User: The target is the Entamoeba cleavage stimulation factor subunit 2 hinge domain-containing protein, or one domain of it: MQQPPQTGTKFATEKDVKQALDCIDKQQLLSAIEEVKKLVQTDRKKAKTILSENPSLAYGILEALHTMQMIDKQTYDALTGNNQ

The starting design is a 63-residue minibinder: NFFAYAFKNLSSVMLILARIGERLPKLAIKSGRGEEIRRILKNDQKDENLDKLADVVEKAEVN

Predicted structure:
Amino acid sequence: MQQPPQTGTKFATEKDVKQALDCIDKQQLLSAIEEVKKLVQTDRKKAKTILSENPSLAYGILEALHTMQMIDKQTYDALTGNNQ
Amino acid sequence: NFFAYAFKNLSSVMLILARIGERLPKLAIKSGRGEEIRRILKNDQKDENLDKLADVVEKAEVN
Repeated sequence: MQQPPQTGTKFATEKDVKQALDCIDKQQLLSAIEEVKKLVQTDRKKAKTILSENPSLAYGILEALHTMQMIDKQTYDALTGNNQ
Repeated sequence: NFFAYAFKNLSSVMLILARIGERLPKLAIKSGRGEEIRRILKNDQKDENLDKLADVVEKAEVN
């Protein structure tokens, strides 16, 4: 069996993300989503600013929502740039 | 309960989510360095995309 030059790609893959999410307790994921939800309900501009300043957090929330089936695939694809 | 006091708005779970987000293949340009600055939140539609994300989170059921 032969390994391509990028074996064990250093880049995050969908599998790596899924493995990382599987290591996080579901209740912790829900708690994080609820915290962001409360922030959005309380101060939408502040929530958007936090997500804008922390793009990795925005993507992490997207992946958590996706893993827990709380976001439809079309919206997920649109926000991650996988659409088309 | 030091963790909760020091980082109430940036809980350890949110920090973990941020690290997961850094590993997303939104390095979709598939460059070897894949600066995360090429994420969807960096384009002209950043504000619109953030609004969409906020809407999705607000509607999410946490049951």

Where do they meet?

Expert: The binder's first helix lies against target Ile24, Ala32, Leu57 and Tyr59, and its second crosses target Tyr59 and Leu79. Its third covers target Val40 and Leu62 and pairs acidic side chains with target Arg44 and Lys48. All these structures are computer models, and every binding effect is predicted from them, not measured.

User: Do the binder edits Gly21→Leu and Val57→Met compromise recognition of the target?

Expert: Yes, predicted recognition suffers, so the start remains the parent, the best design so far. In it, binder Gly21 grazes target Ser56, Tyr59 and Gly60, while binder Val57 rests on target Val36 and Lys37. The variant cannot be placed reliably. Either larger side chain might crowd the interface.

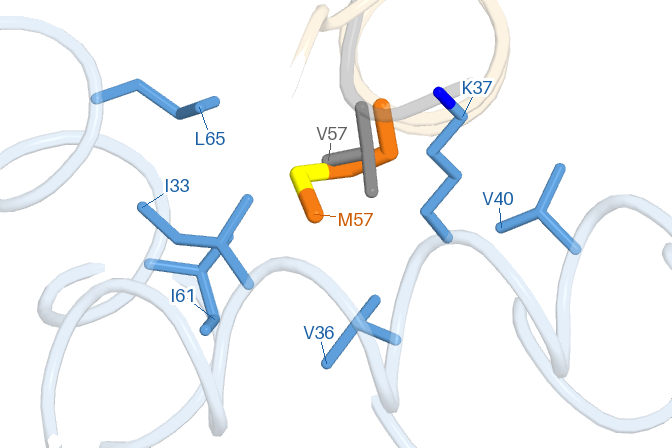
Val57→Met near target Val36, Lys37 and Val40, with the old side chain gray, the new one orange and target residues blue. Dashes in these pictures mark polar contacts in a single prediction; the text goes by what most predictions agree on, which may be fewer bonds.

User: Would a variant with Glu22→His and Lys46→Glu outcompete the parent?

Expert: Plausibly not; the predictions look evenly matched, so the parent stays. Histidine loosens the first helix's contact with target Ser56. In the binder's loop, glutamate keeps lysine's hydrogen bond to target Ser52, whose hydroxyl can partner either charge.

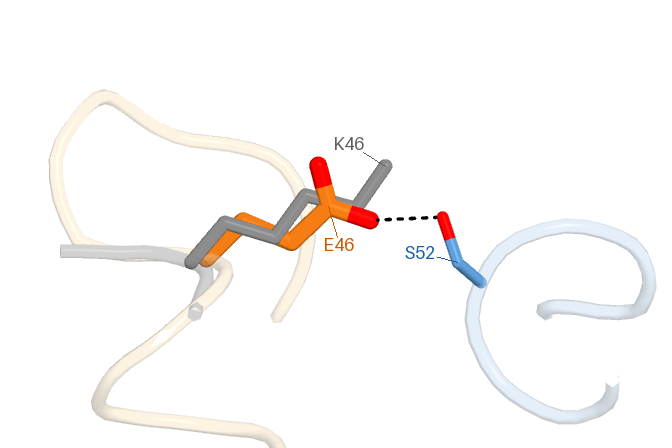
Lys46→Glu beside target Ser52.

User: Does Ser11→Asn make this a better binder?

Expert: No, it is predicted to be no different. Serine in this binder loop only brushes target Glu35, whereas the longer asparagine forms a hydrogen bond to it. Such a bond may gain little when it replaces bonds to water.

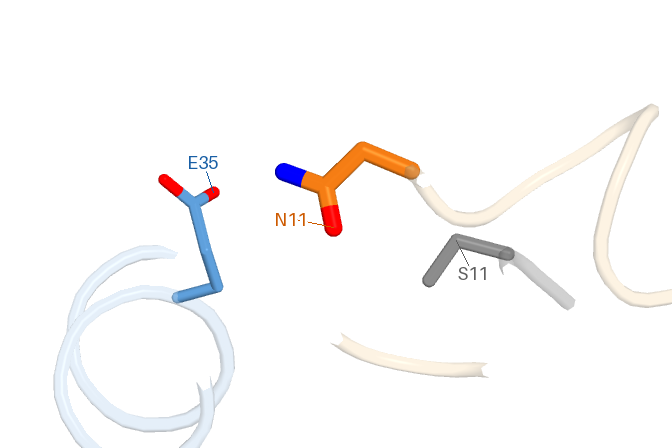
Ser11→Asn beside target Glu35, with the old binder overlaid on the new pose.

User: Do Ala54→Thr and Ala60→Arg confer improved recognition?

Expert: No; modelled recognition is unaffected. Threonine keeps the third helix's contact with target Val40 and adds a hydrogen bond to target Arg44. Arginine repeats what alanine does, touching target Met70 and bonding through its backbone to target Lys37.

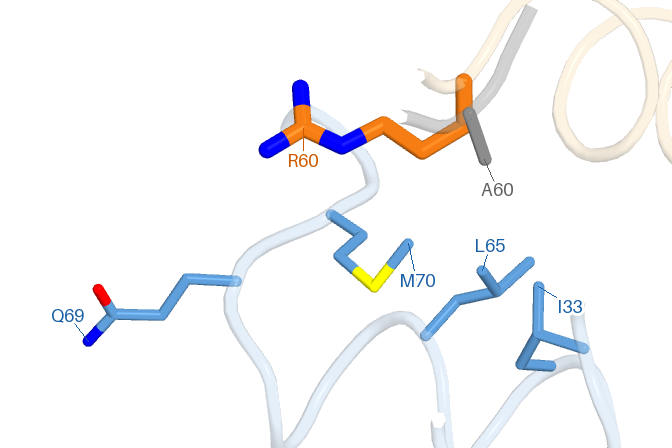
Ala60→Arg near target Ile33, Leu65, Gln69 and Met70.

User: Does Arg23→Trp compromise recognition?

Expert: No, predicted recognition holds level. This first-helix position trades contact with target Ala12 for target Ala20. Arginine's long stem and tryptophan's ring can both cover a methyl group, which may explain the tie.

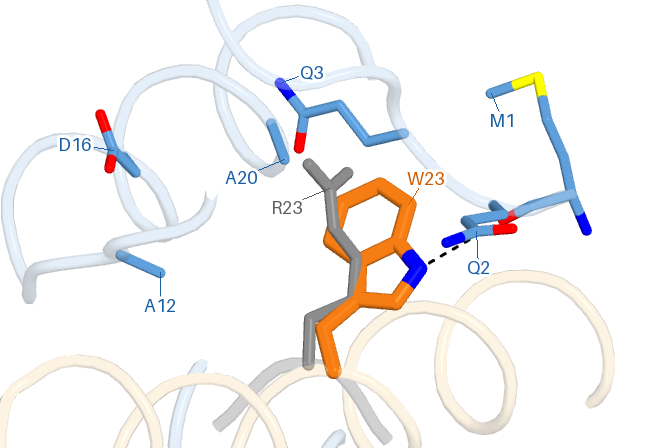
Arg23→Trp near target Ala12, Asp16 and Ala20.

User: Would a variant with Val13→Pro and Glu61→Pro outcompete the parent?

Expert: Yes, the prediction is that it plausibly would, and it becomes the parent. Binder Pro13 keeps valine's contact with target Ala32 but leaves target Gln28, while binder Leu17 gains target Leu57 and Ile61. Binder Pro61 settles against target Met70, which glutamate hardly reaches. Proline's rigidity can suit helix starts and loops, though neither edit is tested alone.

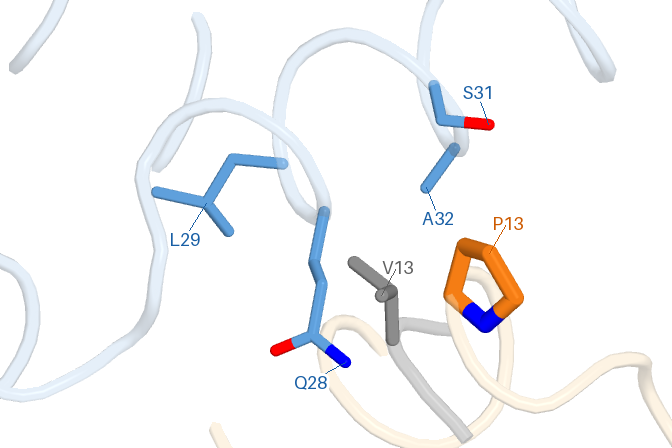
Val13→Pro near target Gln28 and Ala32.

User: Does Pro25→Ile make this a better binder?

Expert: Yes, a far better one by prediction, and the edit is carried forward. Proline has no lasting target contact, whereas isoleucine meets target Ser56. The binder shifts, bringing its Arg23 onto target Ala20 and its Leu24 and Leu27 onto target Asp16. Proline within a helix interrupts backbone hydrogen bonding, so its removal may matter as much as the added contact.

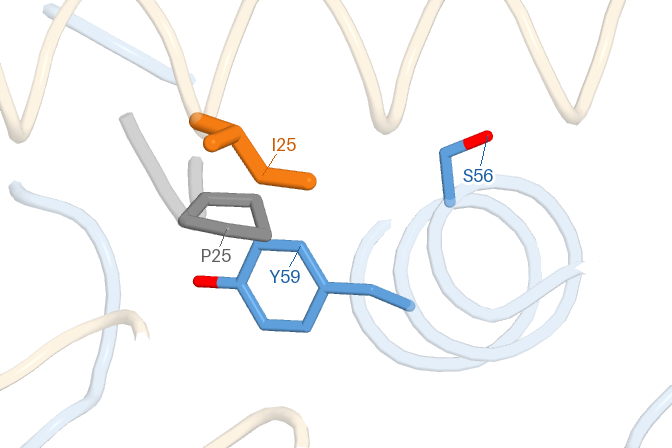
Pro25→Ile beside target Ser56 and Tyr59.

User: Does Arg23→Gly confer improved recognition?

Expert: No, predicted recognition worsens sharply. Glycine gives up the contact with target Ala20, and binder Leu24 and Leu27 leave target Asp16. Since tryptophan is tolerated here in an earlier parent, the position probably needs bulk or helix support more than charge.

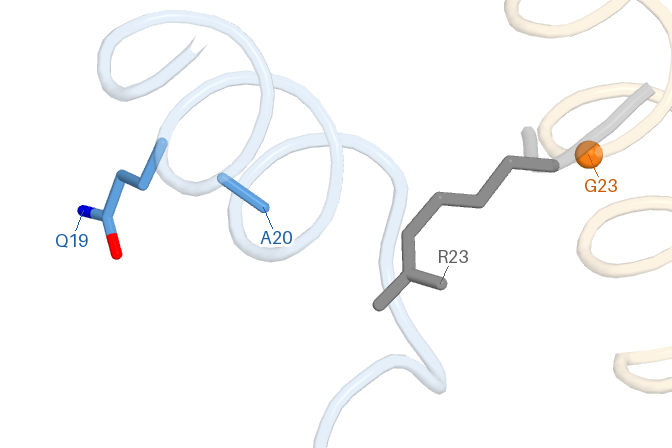
Arg23→Gly beside target Gln19 and Ala20.

User: Do Ser11→Tyr and Leu27→Lys compromise recognition?

Expert: Yes, severely, according to the model. Tyrosine loses serine's light touch on target Glu35. Lysine keeps leucine's contact with target Asp16, adding a salt bridge there and a hydrogen bond to target Gln19. However, binder Leu24 leaves target Tyr59, and binder Asn43 loses its bonds to the target backbone. Those losses may outweigh the polar gains, with either edit responsible.

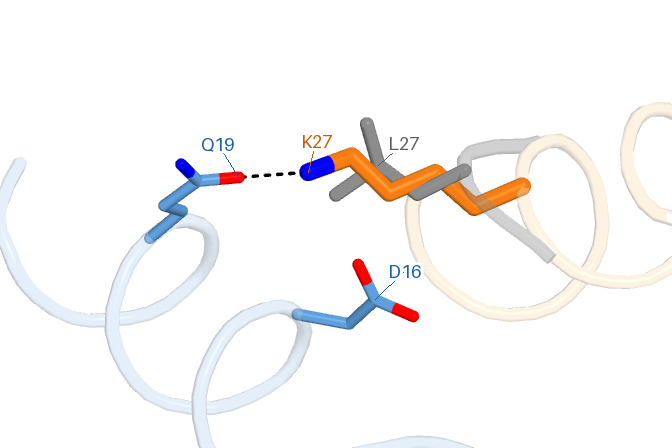
Leu27→Lys beside target Asp16 and Gln19.

User: Would a variant with Leu50→Trp and Leu53→Met outcompete the parent?

Expert: No, it is expected to lose by a wide margin. On the third helix, tryptophan keeps target Leu51 and Ser52 and adds target Lys48 and Ala58. Methionine retains target Ala58, Ile61 and Leu62 but loses target Leu51 and Leu79. This largely hydrophobic patch may prefer leucine's shape at one or both positions.

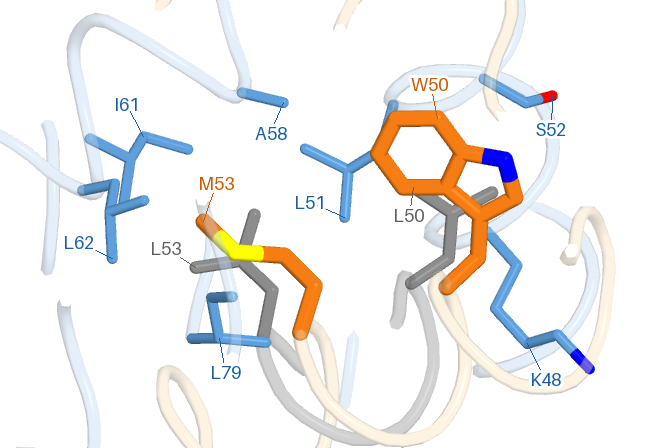
Leu50→Trp and Leu53→Met among target Leu51, Ala58, Leu62 and Leu79.

User: Does Met14→Ile make this a better binder?

Expert: No, a far worse one in the prediction. Isoleucine keeps methionine's contacts with target Glu35 and Val36 and adds target Leu57, yet binder Leu17 loses target Ile33 and binder Leu24 loses target Tyr59. Branching close to the backbone may seat the first helix less well than flexible methionine does.

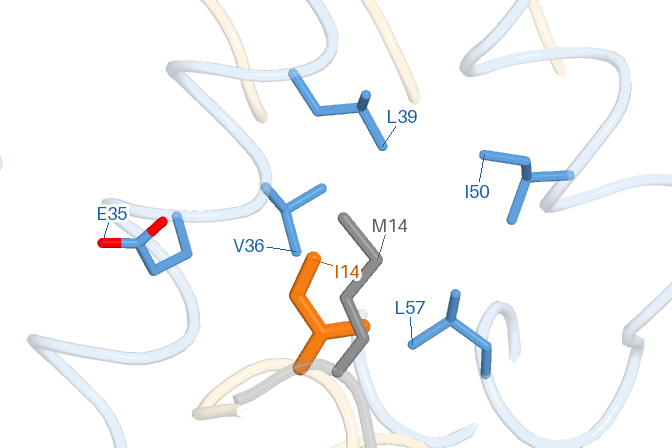
Met14→Ile among target Glu35, Val36, Leu39 and Leu57.

User: Do Ala6→Glu and Asp44→Leu confer improved recognition?

Expert: Yes, computed recognition improves, and both edits join the parent. In the second helix, aspartate only skims target Tyr59, Leu62 and Leu79, while leucine nestles against target Ala58, Tyr59 and Leu79. Glutamate loses alanine's contact with target Asn54. Replacing a charge beside a hydrophobic patch is a plausible reason, but the trial does not separate the edits.

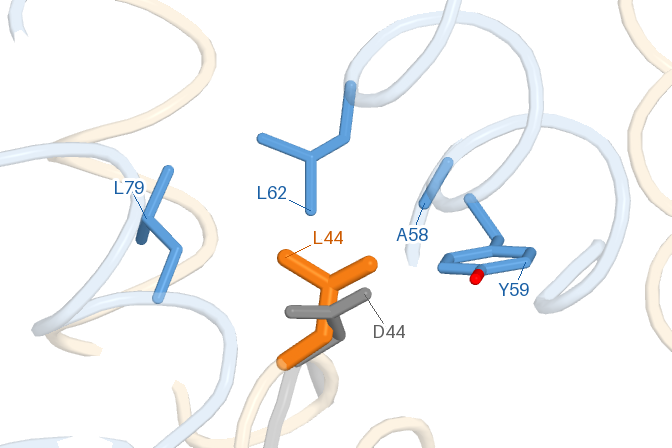
Asp44→Leu among target Ala58, Tyr59, Leu62 and Leu79.

User: Do Gly21→Arg and Asp47→Trp compromise recognition?

Expert: Yes, the predicted loss is large. Arginine presses on target Ser56, where glycine sits lightly. Tryptophan exchanges a salt bridge to target Lys48 for packing against target Lys45, Lys48 and Thr49. Both trials that enlarge binder Gly21 fare badly, suggesting limited room, although each includes another edit.

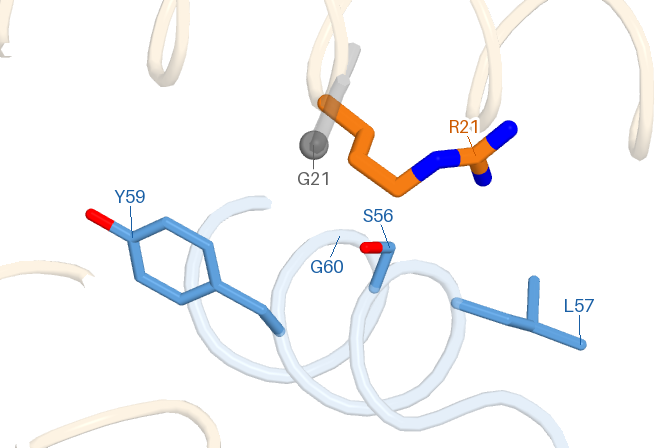
Gly21→Arg near target Ser56, Tyr59 and Gly60.

User: Would a variant with Tyr5→Phe and Pro13→Lys outcompete the parent?

Expert: Plausibly not; they are modelled as evenly matched. Phenylalanine loses only tyrosine's faint contact with target Asn54. Lysine preserves proline's contacts with target Ala32 and Glu35 and adds a hydrogen bond to target Ser31, so proline seems dispensable here.

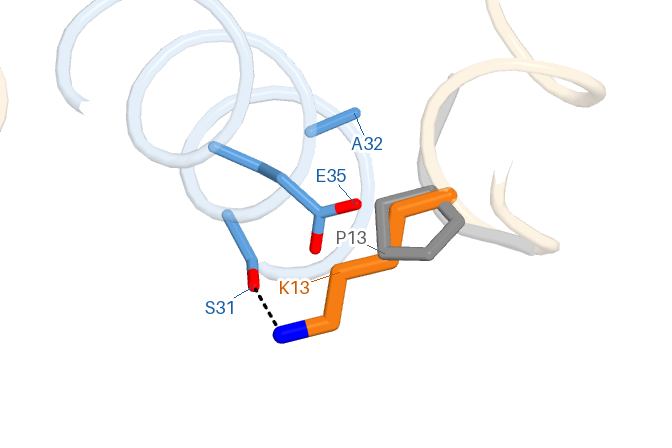
Pro13→Lys beside target Ser31, Ala32 and Glu35.

User: Does Val56→Ile make this a better binder?

Expert: No, predicted binding is about the same. Valine on the third helix touches target Leu65 and Ile71, and isoleucine keeps only the latter. The extra carbon appears to fit without adding useful packing.

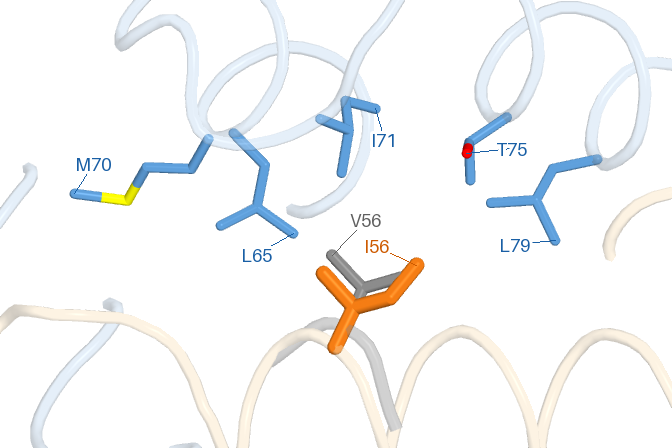
Val56→Ile near target Leu65 and Ile71.

User: Do Tyr5→Leu and Asp47→Pro confer improved recognition?

Expert: No; recognition is predicted to be unchanged. Leucine drops the marginal contact with target Asn54, and proline removes the salt bridge to target Lys48. That bridge therefore looks optional, and proline is probably tolerated because it sits where the third helix begins.

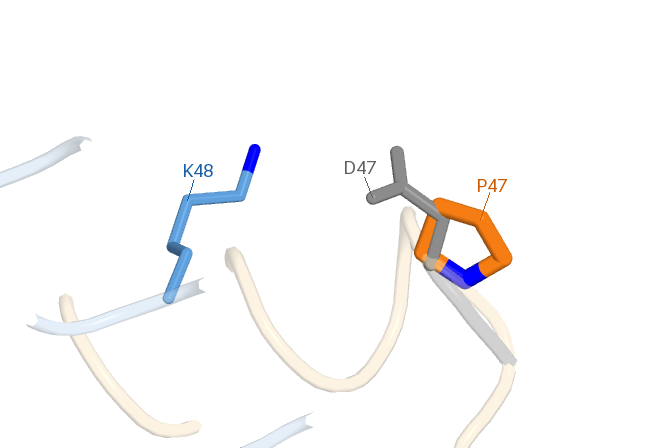
Asp47→Pro beside target Lys48.

User: Do Pro13→Lys and Asn43→Ser compromise recognition?

Expert: No, computed recognition is unaffected. Lysine again bonds to target Ser31. In the second helix, asparagine forms hydrogen bonds to the backbone of target Ala78 and Leu79, and serine to that of target Leu79 and Gly81. Either small polar side chain seems adequate.

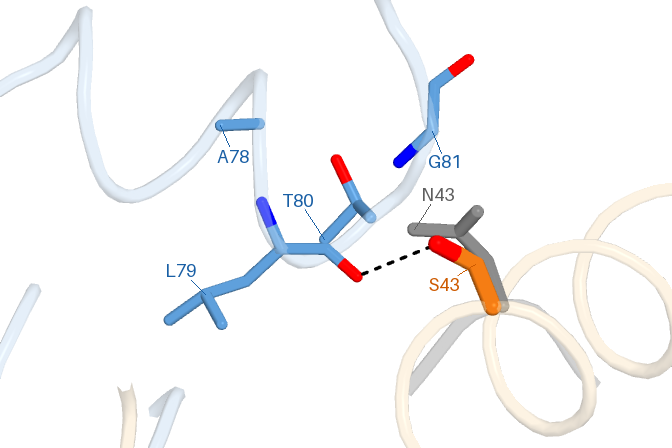
Asn43→Ser beside target Ala78, Leu79, Thr80 and Gly81.

User: Would a variant with Asn43→Met and Val62→Glu outcompete the parent?

Expert: No, the prediction suggests it would lose. Methionine still touches target Thr80 and Gly81 but cannot donate asparagine's hydrogen bonds. Glutamate forfeits valine's packing against target Ile33, Glu34 and Met70 and its backbone bond to target Lys37, and puts a like charge near target Glu34. Either change could explain the decline.

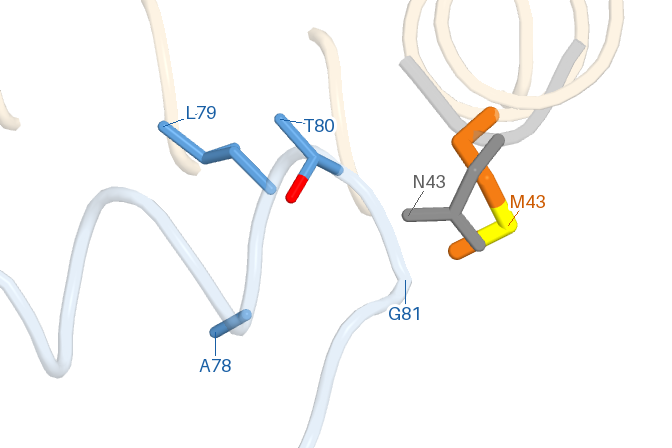
Asn43→Met beside target Ala78, Leu79, Thr80 and Gly81.

User: Do Arg39→Gly and Asp55→Ala make this a better binder?

Expert: No, it is expected to bind no differently. Glycine loses a hydrogen bond to the backbone of target Thr80, and alanine loses a salt bridge to target Arg44. Binder Asp51 and Glu58 also pair with that arginine in the parent, perhaps making this bridge redundant.

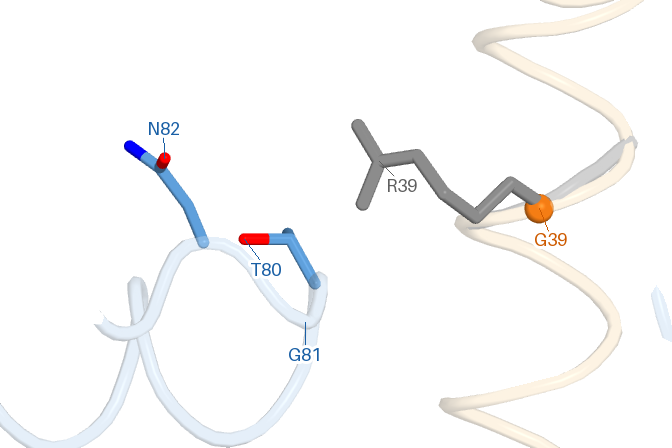
Arg39→Gly near target Thr80, Gly81 and Asn82.

User: Which design ranks highest overall?

Expert: The one carrying Ala6→Glu, Val13→Pro, Pro25→Ile, Asp44→Leu and Glu61→Pro. It is predicted to bind far better than the start, with a confidently modelled interface.

Its sequence is: NFFAYEFKNLSSPMLILARIGERLIKLAIKSGRGEEIRRILKNLQKDENLDKLADVVEKAPVN

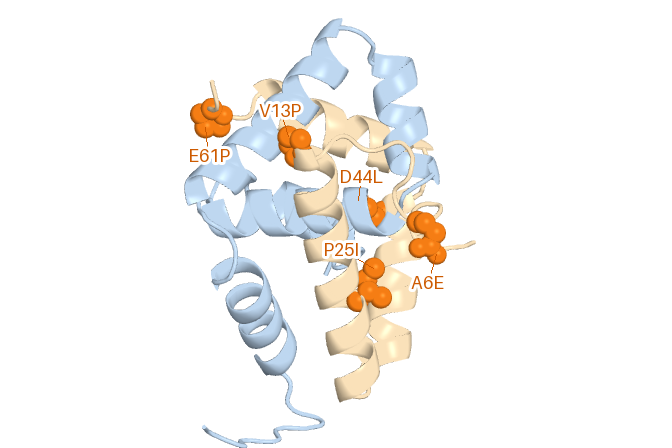
The whole final complex, with the target pale blue, the binder pale orange and side chains that differ from the start as orange spheres.

User: What does this target want from a binder?

Expert: The predictions favor well-fitted hydrophobic side chains along three helices. On the binder's first helix, Met14, Leu17, Ile20 and Leu24 carry the packing. Single edits support methionine over isoleucine at 14, a substantial side chain at 23, and isoleucine over proline at 25.

Paired edits give less certain support for leucines at binder positions 27, 44, 50 and 53, with 44 and 53 covering target Ala58 and Leu79. They also favor binder Gly21, a small hydrogen-bond donor at 43, and Pro61 and Val62 against target Met70. Acidic side chains complement target Arg44 and Lys48, though binder Asp47 or Asp55 can apparently be spared, and extra hydrogen bonds at the rim bring no predicted gain.

The predictions argue against glycine at binder position 23 and, more tentatively, against bulk at 21 or 50, lysine at 27, and a negative charge beside target Glu34.